Reading a nanobody interface, one edit at a time

The surface this nanobody covers on methylated-DNA--[protein]-cysteine S-methyltransferase is built from helices and their neighbouring loops. It mixes hydrophobic isoleucine, leucine and methionine side chains with polar and charged ones.

Target sequence: MKTQSPKSFTERVHEIVAQIPKGEVLTYKQVAIMAGKPQAARAVGMIMSKNRSPKIPCHRVIRTDGKMGGYAMGGIERKKQILKEEGYEAL

Starting nanobody sequence: EVQLVESGGGLVQPGRSLTLSCAASGFVSSSDLMGWYRQAPGKQRELVAAIVNSVPFYADSVKGRFTISRDNAKNSIYLQMNSLRPEDTALYYCALTREGRTGGRSYAVDYWGQGTQVTVSS

Predicted complex (target, then binder):
Amino acid sequence: MKTQSPKSFTERVHEIVAQIPKGEVLTYKQVAIMAGKPQAARAVGMIMSKNRSPKIPCHRVIRTDGKMGGYAMGGIERKKQILKEEGYEAL
Amino acid sequence: EVQLVESGGGLVQPGRSLTLSCAASGFVSSSDLMGWYRQAPGKQRELVAAIVNSVPFYADSVKGRFTISRDNAKNSIYLQMNSLRPEDTALYYCALTREGRTGGRSYAVDYWGQGTQVTVSS
């Protein structure tokens, strides 16, 4: 009946991550807060780990301490490579 | 530390617009999360809109009607509220959450403003 349902947390996470521009990153915590579940940074990580769509730039989501975290589409070294190519400088 | 001062609230009729402003005193980085929360009587405080760097987020109930923006030079964020509805009536709070080394509760807002009232009524 209704064509408008509240977006799921997963859908909100995808929308937020899709908006991260090349050369920028957000943390799992920031994504969780923006998606409306500030305690759910781990769930954001799980959502990103299950993502296989290249349209969702999950490599642009990193840990709060600035370290990479995992990356479902080629591992942490691939994630570092992509971010560097995009102009993000990790220290 | 940081103080957040909201302004721009008021009484308006449904369908009208308001712009809320929040000026921060003290150091704010573009990588800090700044946002607007609201609390209607009898309801829990909810995130309305937030921004980190150039990335905005909106609650479903306001998407398409509200726009958050940030002016780093003025250390301020704004909330443009269009097509206001009675259900938007609430006390609106500016909030800042530091990234990285913020407190022991990583999901907590670090600084709150005192709030500005928005009332939408015919």

Every structure and every effect on binding described here is computed, and none is measured in a laboratory. Residues are numbered sequentially along each chain, not by an antibody scheme. Each round edits the template, the best binder so far, which is initially the starting nanobody.

Round 1 makes two edits in the binder's CDR2 loop: S to G at position 54 and F to P at position 57. The serine hydrogen-bonds to target E24, and the phenylalanine rests against target I16 and M34. Does this make a better or a worse binder?

Result: A far worse predicted binder, with no reliable placement on the target. Losing a hydroxyl and altering the loop's flexibility could both contribute.

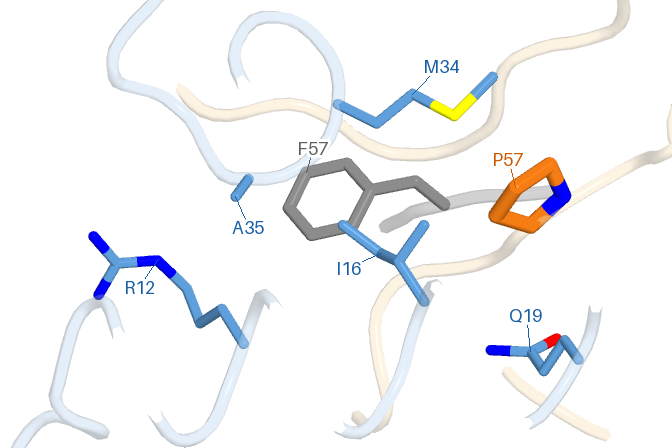
F to P at position 57, with the old side chain gray, the new one orange, and target residues including I16 and M34 blue. The close-ups each come from a single predicted structure, whose polar contacts are dashed; a bond that most other predictions lack is treated as absent in the text.

Round 2 tries S to H at position 54 alone, replacing the hydroxyl that bonds to target E24. Is the effect on affinity enhancing, neutral or detrimental?

Result: Detrimental, in the prediction. The binding geometry is uncertain, but a bulky ring may fit poorly where a small hydroxyl meets the carboxylate.

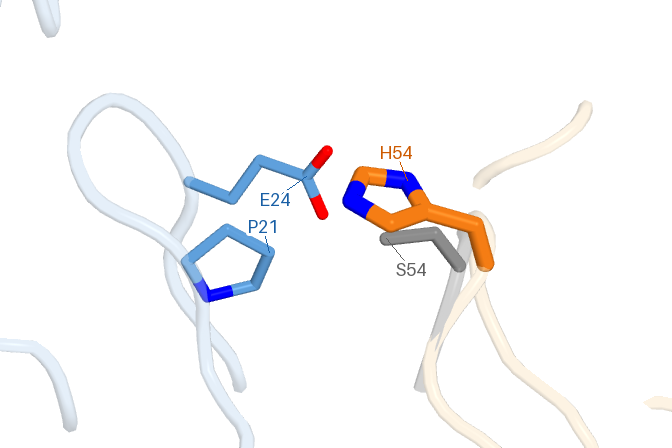
S to H at position 54 near target P21 and E24, with the variant laid onto the template's pose.

Round 3 combines V to N at position 52 in CDR2 with E to D at position 99 in CDR3. The valine packs against target L26 and Q30, while the glutamate grazes target T27, Q30 and T64. Better binder, worse binder or equivalent?

Result: A worse binder is predicted, without a dependable pose. A polar amide may suit the target's leucine poorly, though the two edits cannot be separated.

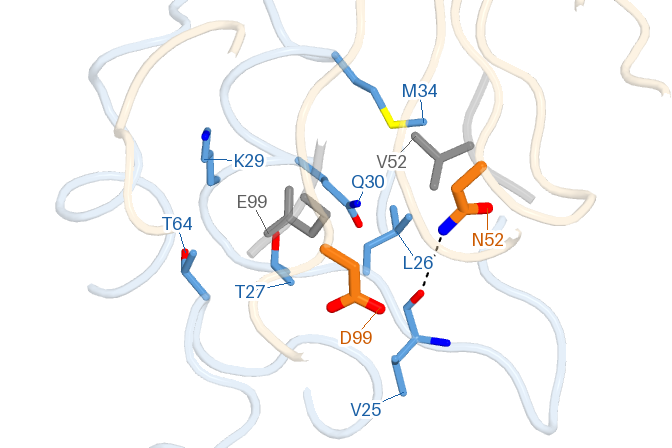
V to N at position 52 and E to D at position 99, with target L26, T27, Q30 and T64.

Round 4 pairs S to T at position 54 with G to R at position 100 in CDR3. The serine bonds to target E24, and the glycine only skims target T64. Does binding improve over the template?

Result: Yes, predicted binding improves, and both edits enter the template. The threonine keeps the hydrogen bond and adds packing against target E24. The arginine only brushes target T64, D65 and G66, and binder L33 loses contact with target M34. Threonine's extra methyl is a plausible source of the gain, but neither edit is tested alone.

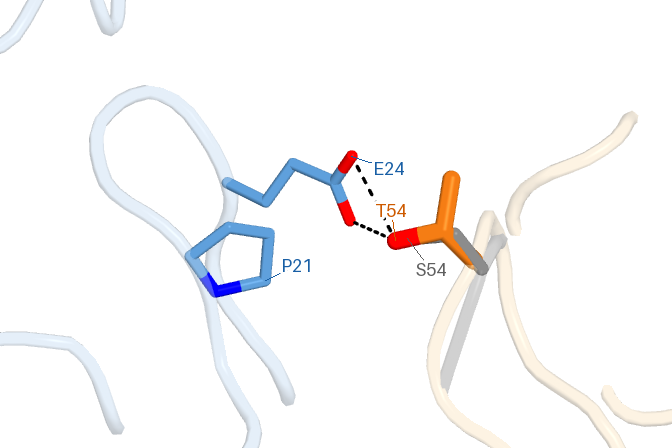
S to T at position 54, with target P21 and E24.

Round 5 makes N to F at position 53, where the CDR2 asparagine lightly touches target E24 and V25. Does the binder become better or worse?

Result: Far worse, as modelled, with no convincing pose. There may be too little room for a ring, or the loop may rely on asparagine for its shape.

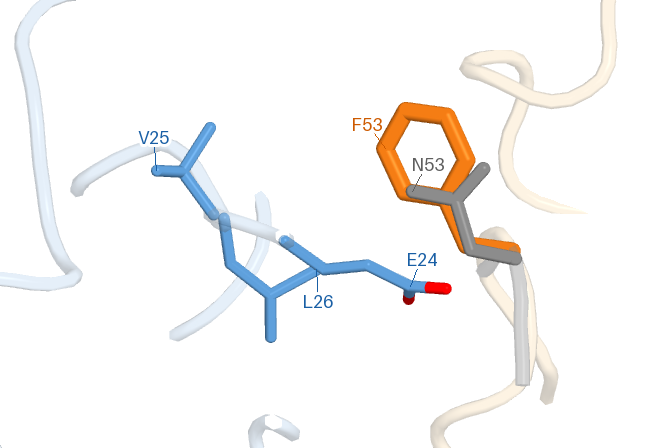
N to F at position 53, with target E24, V25 and L26.

Round 6 makes V to L at position 55 in CDR2 and R to E at position 101 in CDR3. The valine nestles against target Q19, I20 and L26, and the arginine just reaches target K29. Would you call the effect enhancing, neutral or detrimental?

Result: Strongly detrimental to predicted affinity. The leucine loses target I20, and the glutamate lies against the like-charged target D65. Binder E99 gains packing on target T27, but binder T54 loses its hydrogen bond to target E24, and binder K63 its salt bridge to target E15. Charge repulsion and a poorer CDR2 fit are both possible causes.

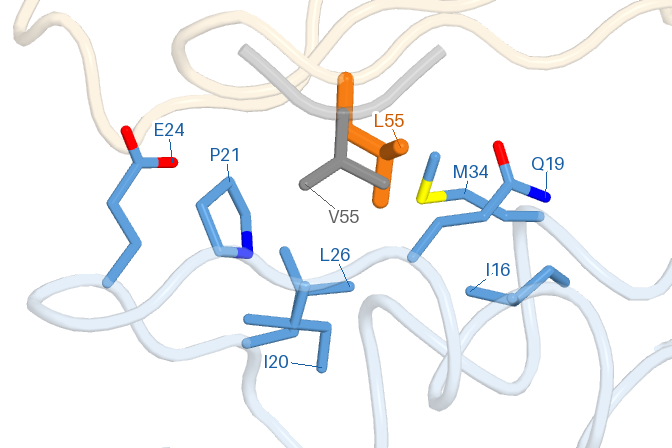
V to L at position 55, with target Q19, I20 and L26.

Round 7 joins L to Q at position 33 in CDR1 with F to L at position 57. Binder L33 contacts target Q30 and I33, and binder F57 contacts target I16 and M34. Is the variant better, worse or equivalent?

Result: Worse, by prediction. The glutamine meets target I33 and M34, and the new leucine keeps the phenylalanine's partners. The binder shifts: its N53 bonds to the backbone of target V25, its D60 pairs with target K7 but nears the like-charged target E15, and its Y107 leaves target Q39. These mixed changes single out no cause.

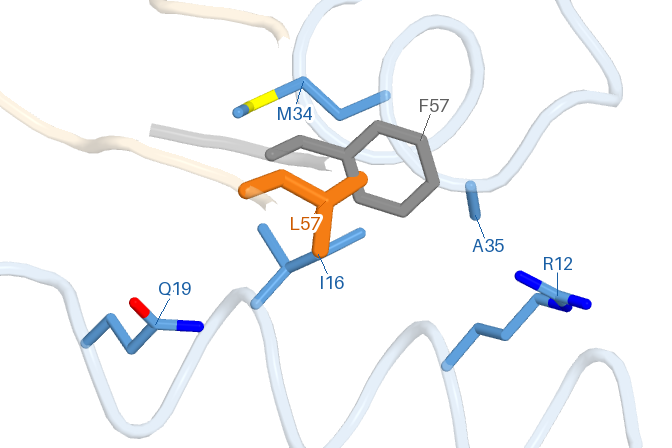
F to L at position 57, with target I16 and M34.

Round 8 tries T to K at position 54, where the threonine both bonds to and packs against target E24. Does this bind better than the template?

Result: No, computed binding declines. Despite its opposite charge, the lysine hardly reaches target E24. Binder L33 regains target M34, while binder D60 approaches the acidic target E15. A short, well-placed hydroxyl seems more useful here than a charge on a long chain.

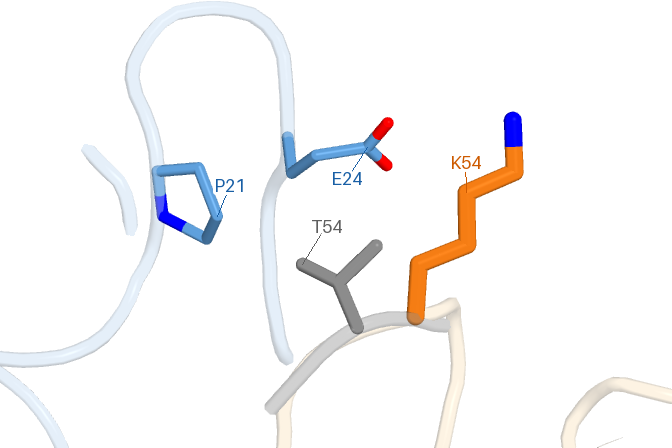
T to K at position 54, with target P21 and E24.

Round 9 makes L to I at position 33 and S to Y at position 106 in CDR3. The leucine lies against target Q30 and I33, and the serine has a backbone hydrogen bond with target K29. Do you expect a better or a worse binder?

Result: A far worse one is predicted, and its position is unresolved. Either the altered branching or the large ring might disturb the fit.

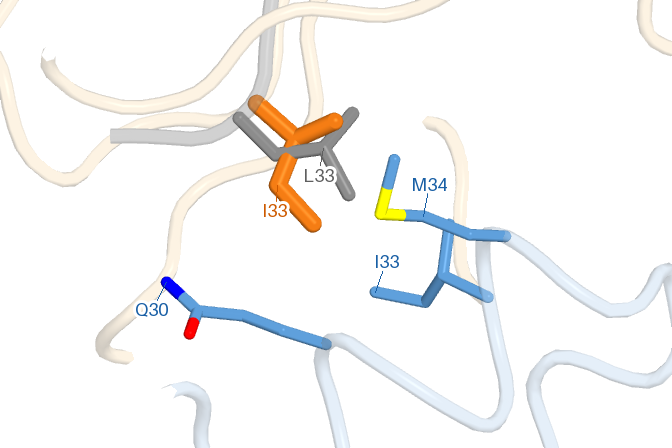
L to I at position 33, with target Q30, I33 and M34.

Round 10 combines F to I at position 57 with S to Y at position 106. The phenylalanine touches target I16 and M34, and the serine bonds with target K29. Enhancing, neutral or detrimental?

Result: Strongly detrimental in the model, again with no trustworthy pose. The tyrosine shared with round 9 is a suspect, although it is not isolated.

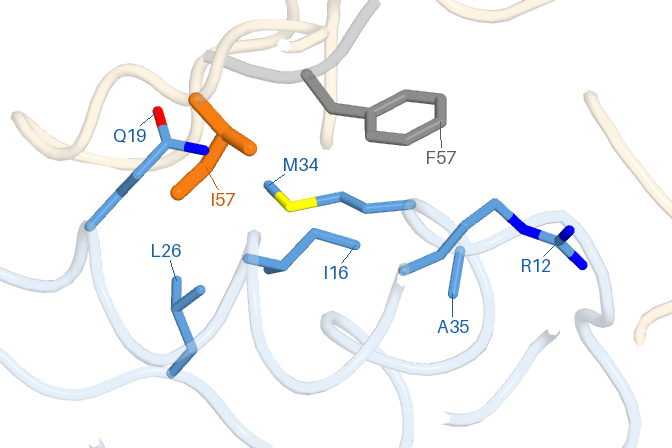
F to I at position 57, with target I16 and M34.

Round 11 makes V to I at position 55, enlarging the side chain that meets target Q19, I20 and L26. Better, worse or equivalent?

Result: About equivalent in predicted binding, so the template keeps valine. The isoleucine trades target Q19 for P21. Binder L33, D60 and T97 gain contacts with target M34, K7 and I33 respectively, to no clear benefit. Isoleucine, unlike leucine, branches next to the backbone as valine does, which may explain the tolerance.

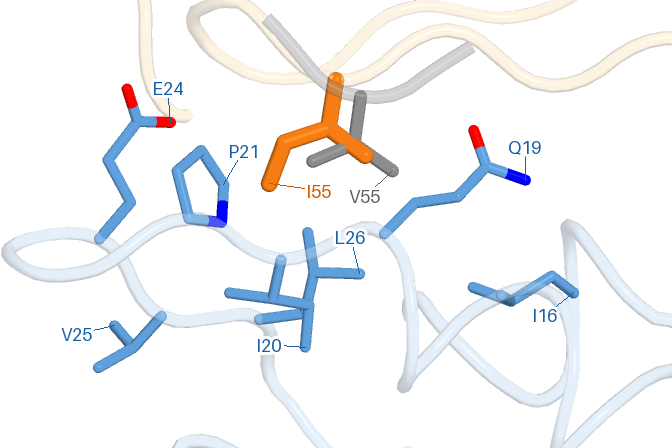
V to I at position 55, with target Q19, I20, P21 and L26.

Round 12 pairs V to E at position 55 with Y to L at position 107 in CDR3. The valine sits among target Q19, I20 and L26, and the tyrosine covers target P38 and Q39. Is binding improved?

Result: No, predicted binding falls sharply, and no clear pose emerges. A charge in valine's largely hydrophobic site is probably costly, though losing the ring may also matter.

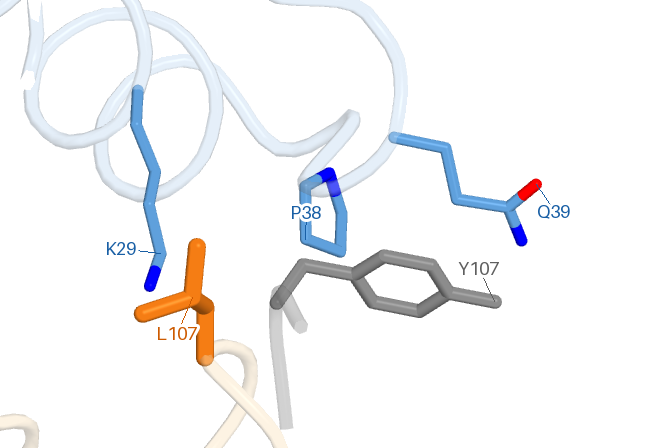
Y to L at position 107 near target K29, P38 and Q39, with the variant laid onto the template's pose.

Round 13 tries V to Y at position 52, where the valine contacts target L26 and Q30. Does that give a better or a worse binder?

Result: A far worse binder, as computed. The complex cannot be modelled with confidence, perhaps because tyrosine overfills the space.

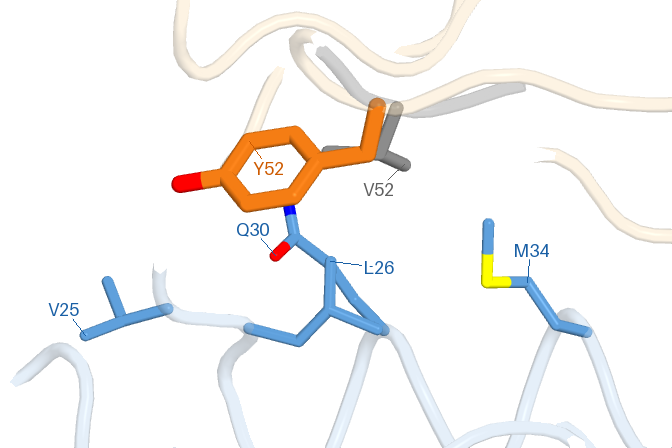
V to Y at position 52, with target L26, Q30 and M34.

Round 14 makes V to S at position 52, against the same target L26 and Q30. How would you classify it: enhancing, neutral or detrimental?

Result: Detrimental to expected affinity. The serine hydrogen-bonds to target Q30, and binder D60, R98 and E99 gain polar contacts. However, the valine's packing is gone, as is that of binder L33 on target Q30. Together with the asparagine and tyrosine variants, this suggests a need for a compact hydrophobic side chain.

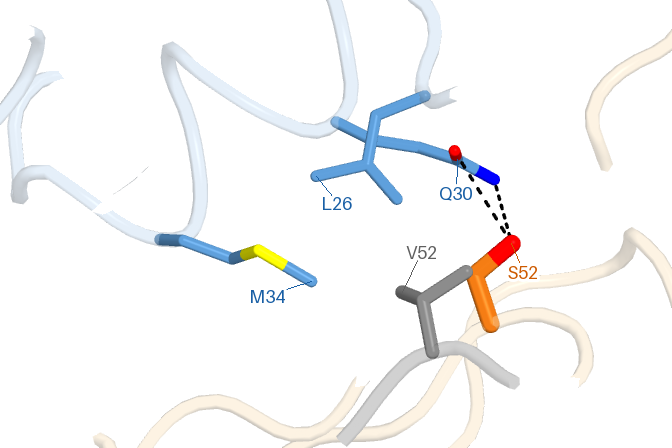
V to S at position 52, with target L26, Q30 and M34.

Round 15 makes A to V at position 108, a CDR3 site with no lasting target contact. Is this binder better, worse or equivalent?

Result: Better, in the prediction, and the edit joins the template. The valine packs against target P38, while binder Y107 leaves target P38 and Q39 and gains a backbone hydrogen bond with target K29. The larger side chain appears to reach a nonpolar surface that alanine misses.

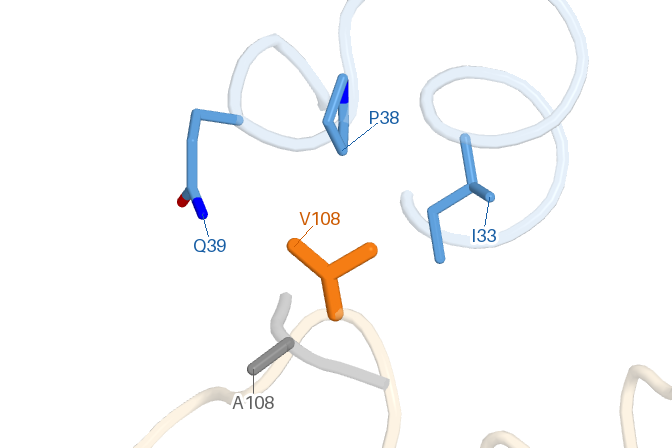
A to V at position 108, with target I33, P38 and Q39.

Round 16 tries F to S at position 57, where the ring rests on target I16 and M34. Compared with the template, does binding improve?

Result: Yes, modelled binding improves, and the serine is carried forward. It still touches both residues and adds a hydrogen bond to the backbone of target M34. Binder R101 also gains a backbone bond with target T64 and packing on target L91. The hydroxyl may supply what phenylalanine, proline, leucine and isoleucine side chains cannot.

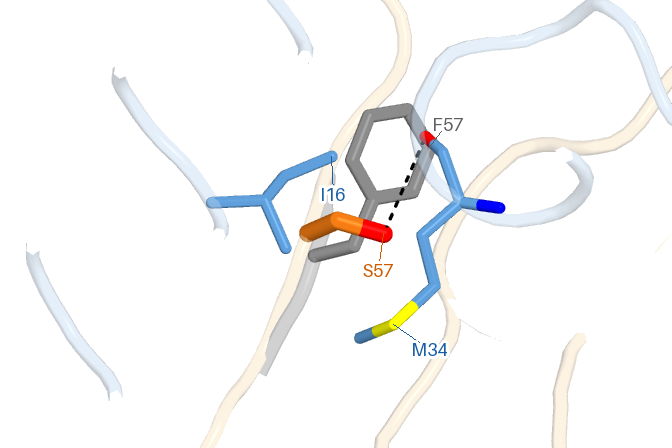
F to S at position 57, with target I16 and M34.

Round 17 makes R to L at position 101. The arginine now shares backbone hydrogen bonds with target T64 and D65 and lies against target D65 and L91. A better or a worse binder?

Result: Neither; predicted binding stays comparable, and the template keeps arginine. The leucine packs against target T64 while binder R100 settles on target D65, which may offset the lost contacts.

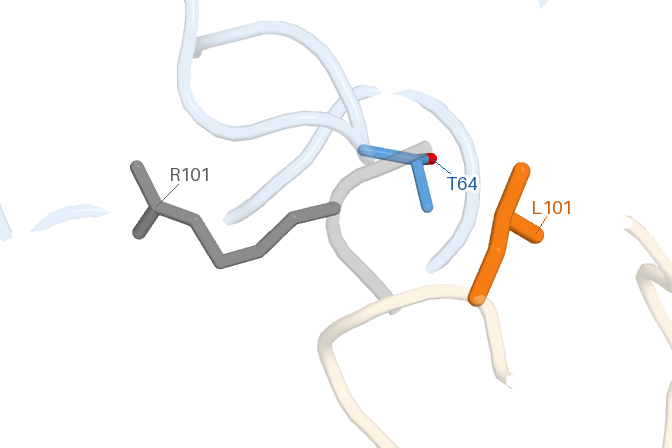
R to L at position 101 near target T64, with the old binder laid onto the new pose.

The best design overall comes from round 16 and is predicted to bind far better than the start, with a confidently modelled interface. It carries S to T at position 54, F to S at position 57, G to R at position 100 and A to V at position 108.

Final sequence: EVQLVESGGGLVQPGRSLTLSCAASGFVSSSDLMGWYRQAPGKQRELVAAIVNTVPSYADSVKGRFTISRDNAKNSIYLQMNSLRPEDTALYYCALTRERRTGGRSYVVDYWGQGTQVTVSS

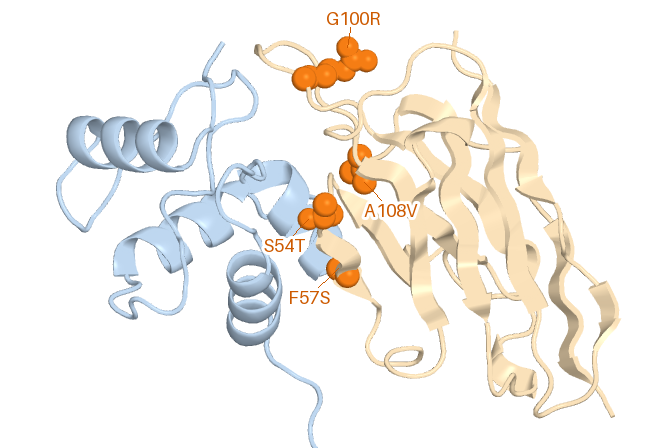
The whole final complex, with the target pale blue, the binder pale orange and the side chains that differ from the start as orange spheres.

For this target, the predictions favor a binder with compact CDR2 side chains. That means valine at 52 against target L26, Q30 and M34, threonine at 54 bonding to target E24, valine or isoleucine at 55 against target I20 and L26, and serine at 57 reaching the backbone of target M34. In CDR3 they favor valine at 108 on target P38 and accept arginine or leucine at 101. Around this core, binder S31 and L33 hold target Q30, binder L33 and L47 cover target I33, and binder D60 and K63 form salt bridges with target R12 and E15 respectively.

The predictions disfavor large rings at binder positions 52 and 53, serine at 52, and histidine or lysine at 54. Glutamate at 55 or 101 and tyrosine at 106 also look risky, although that evidence comes only from paired edits.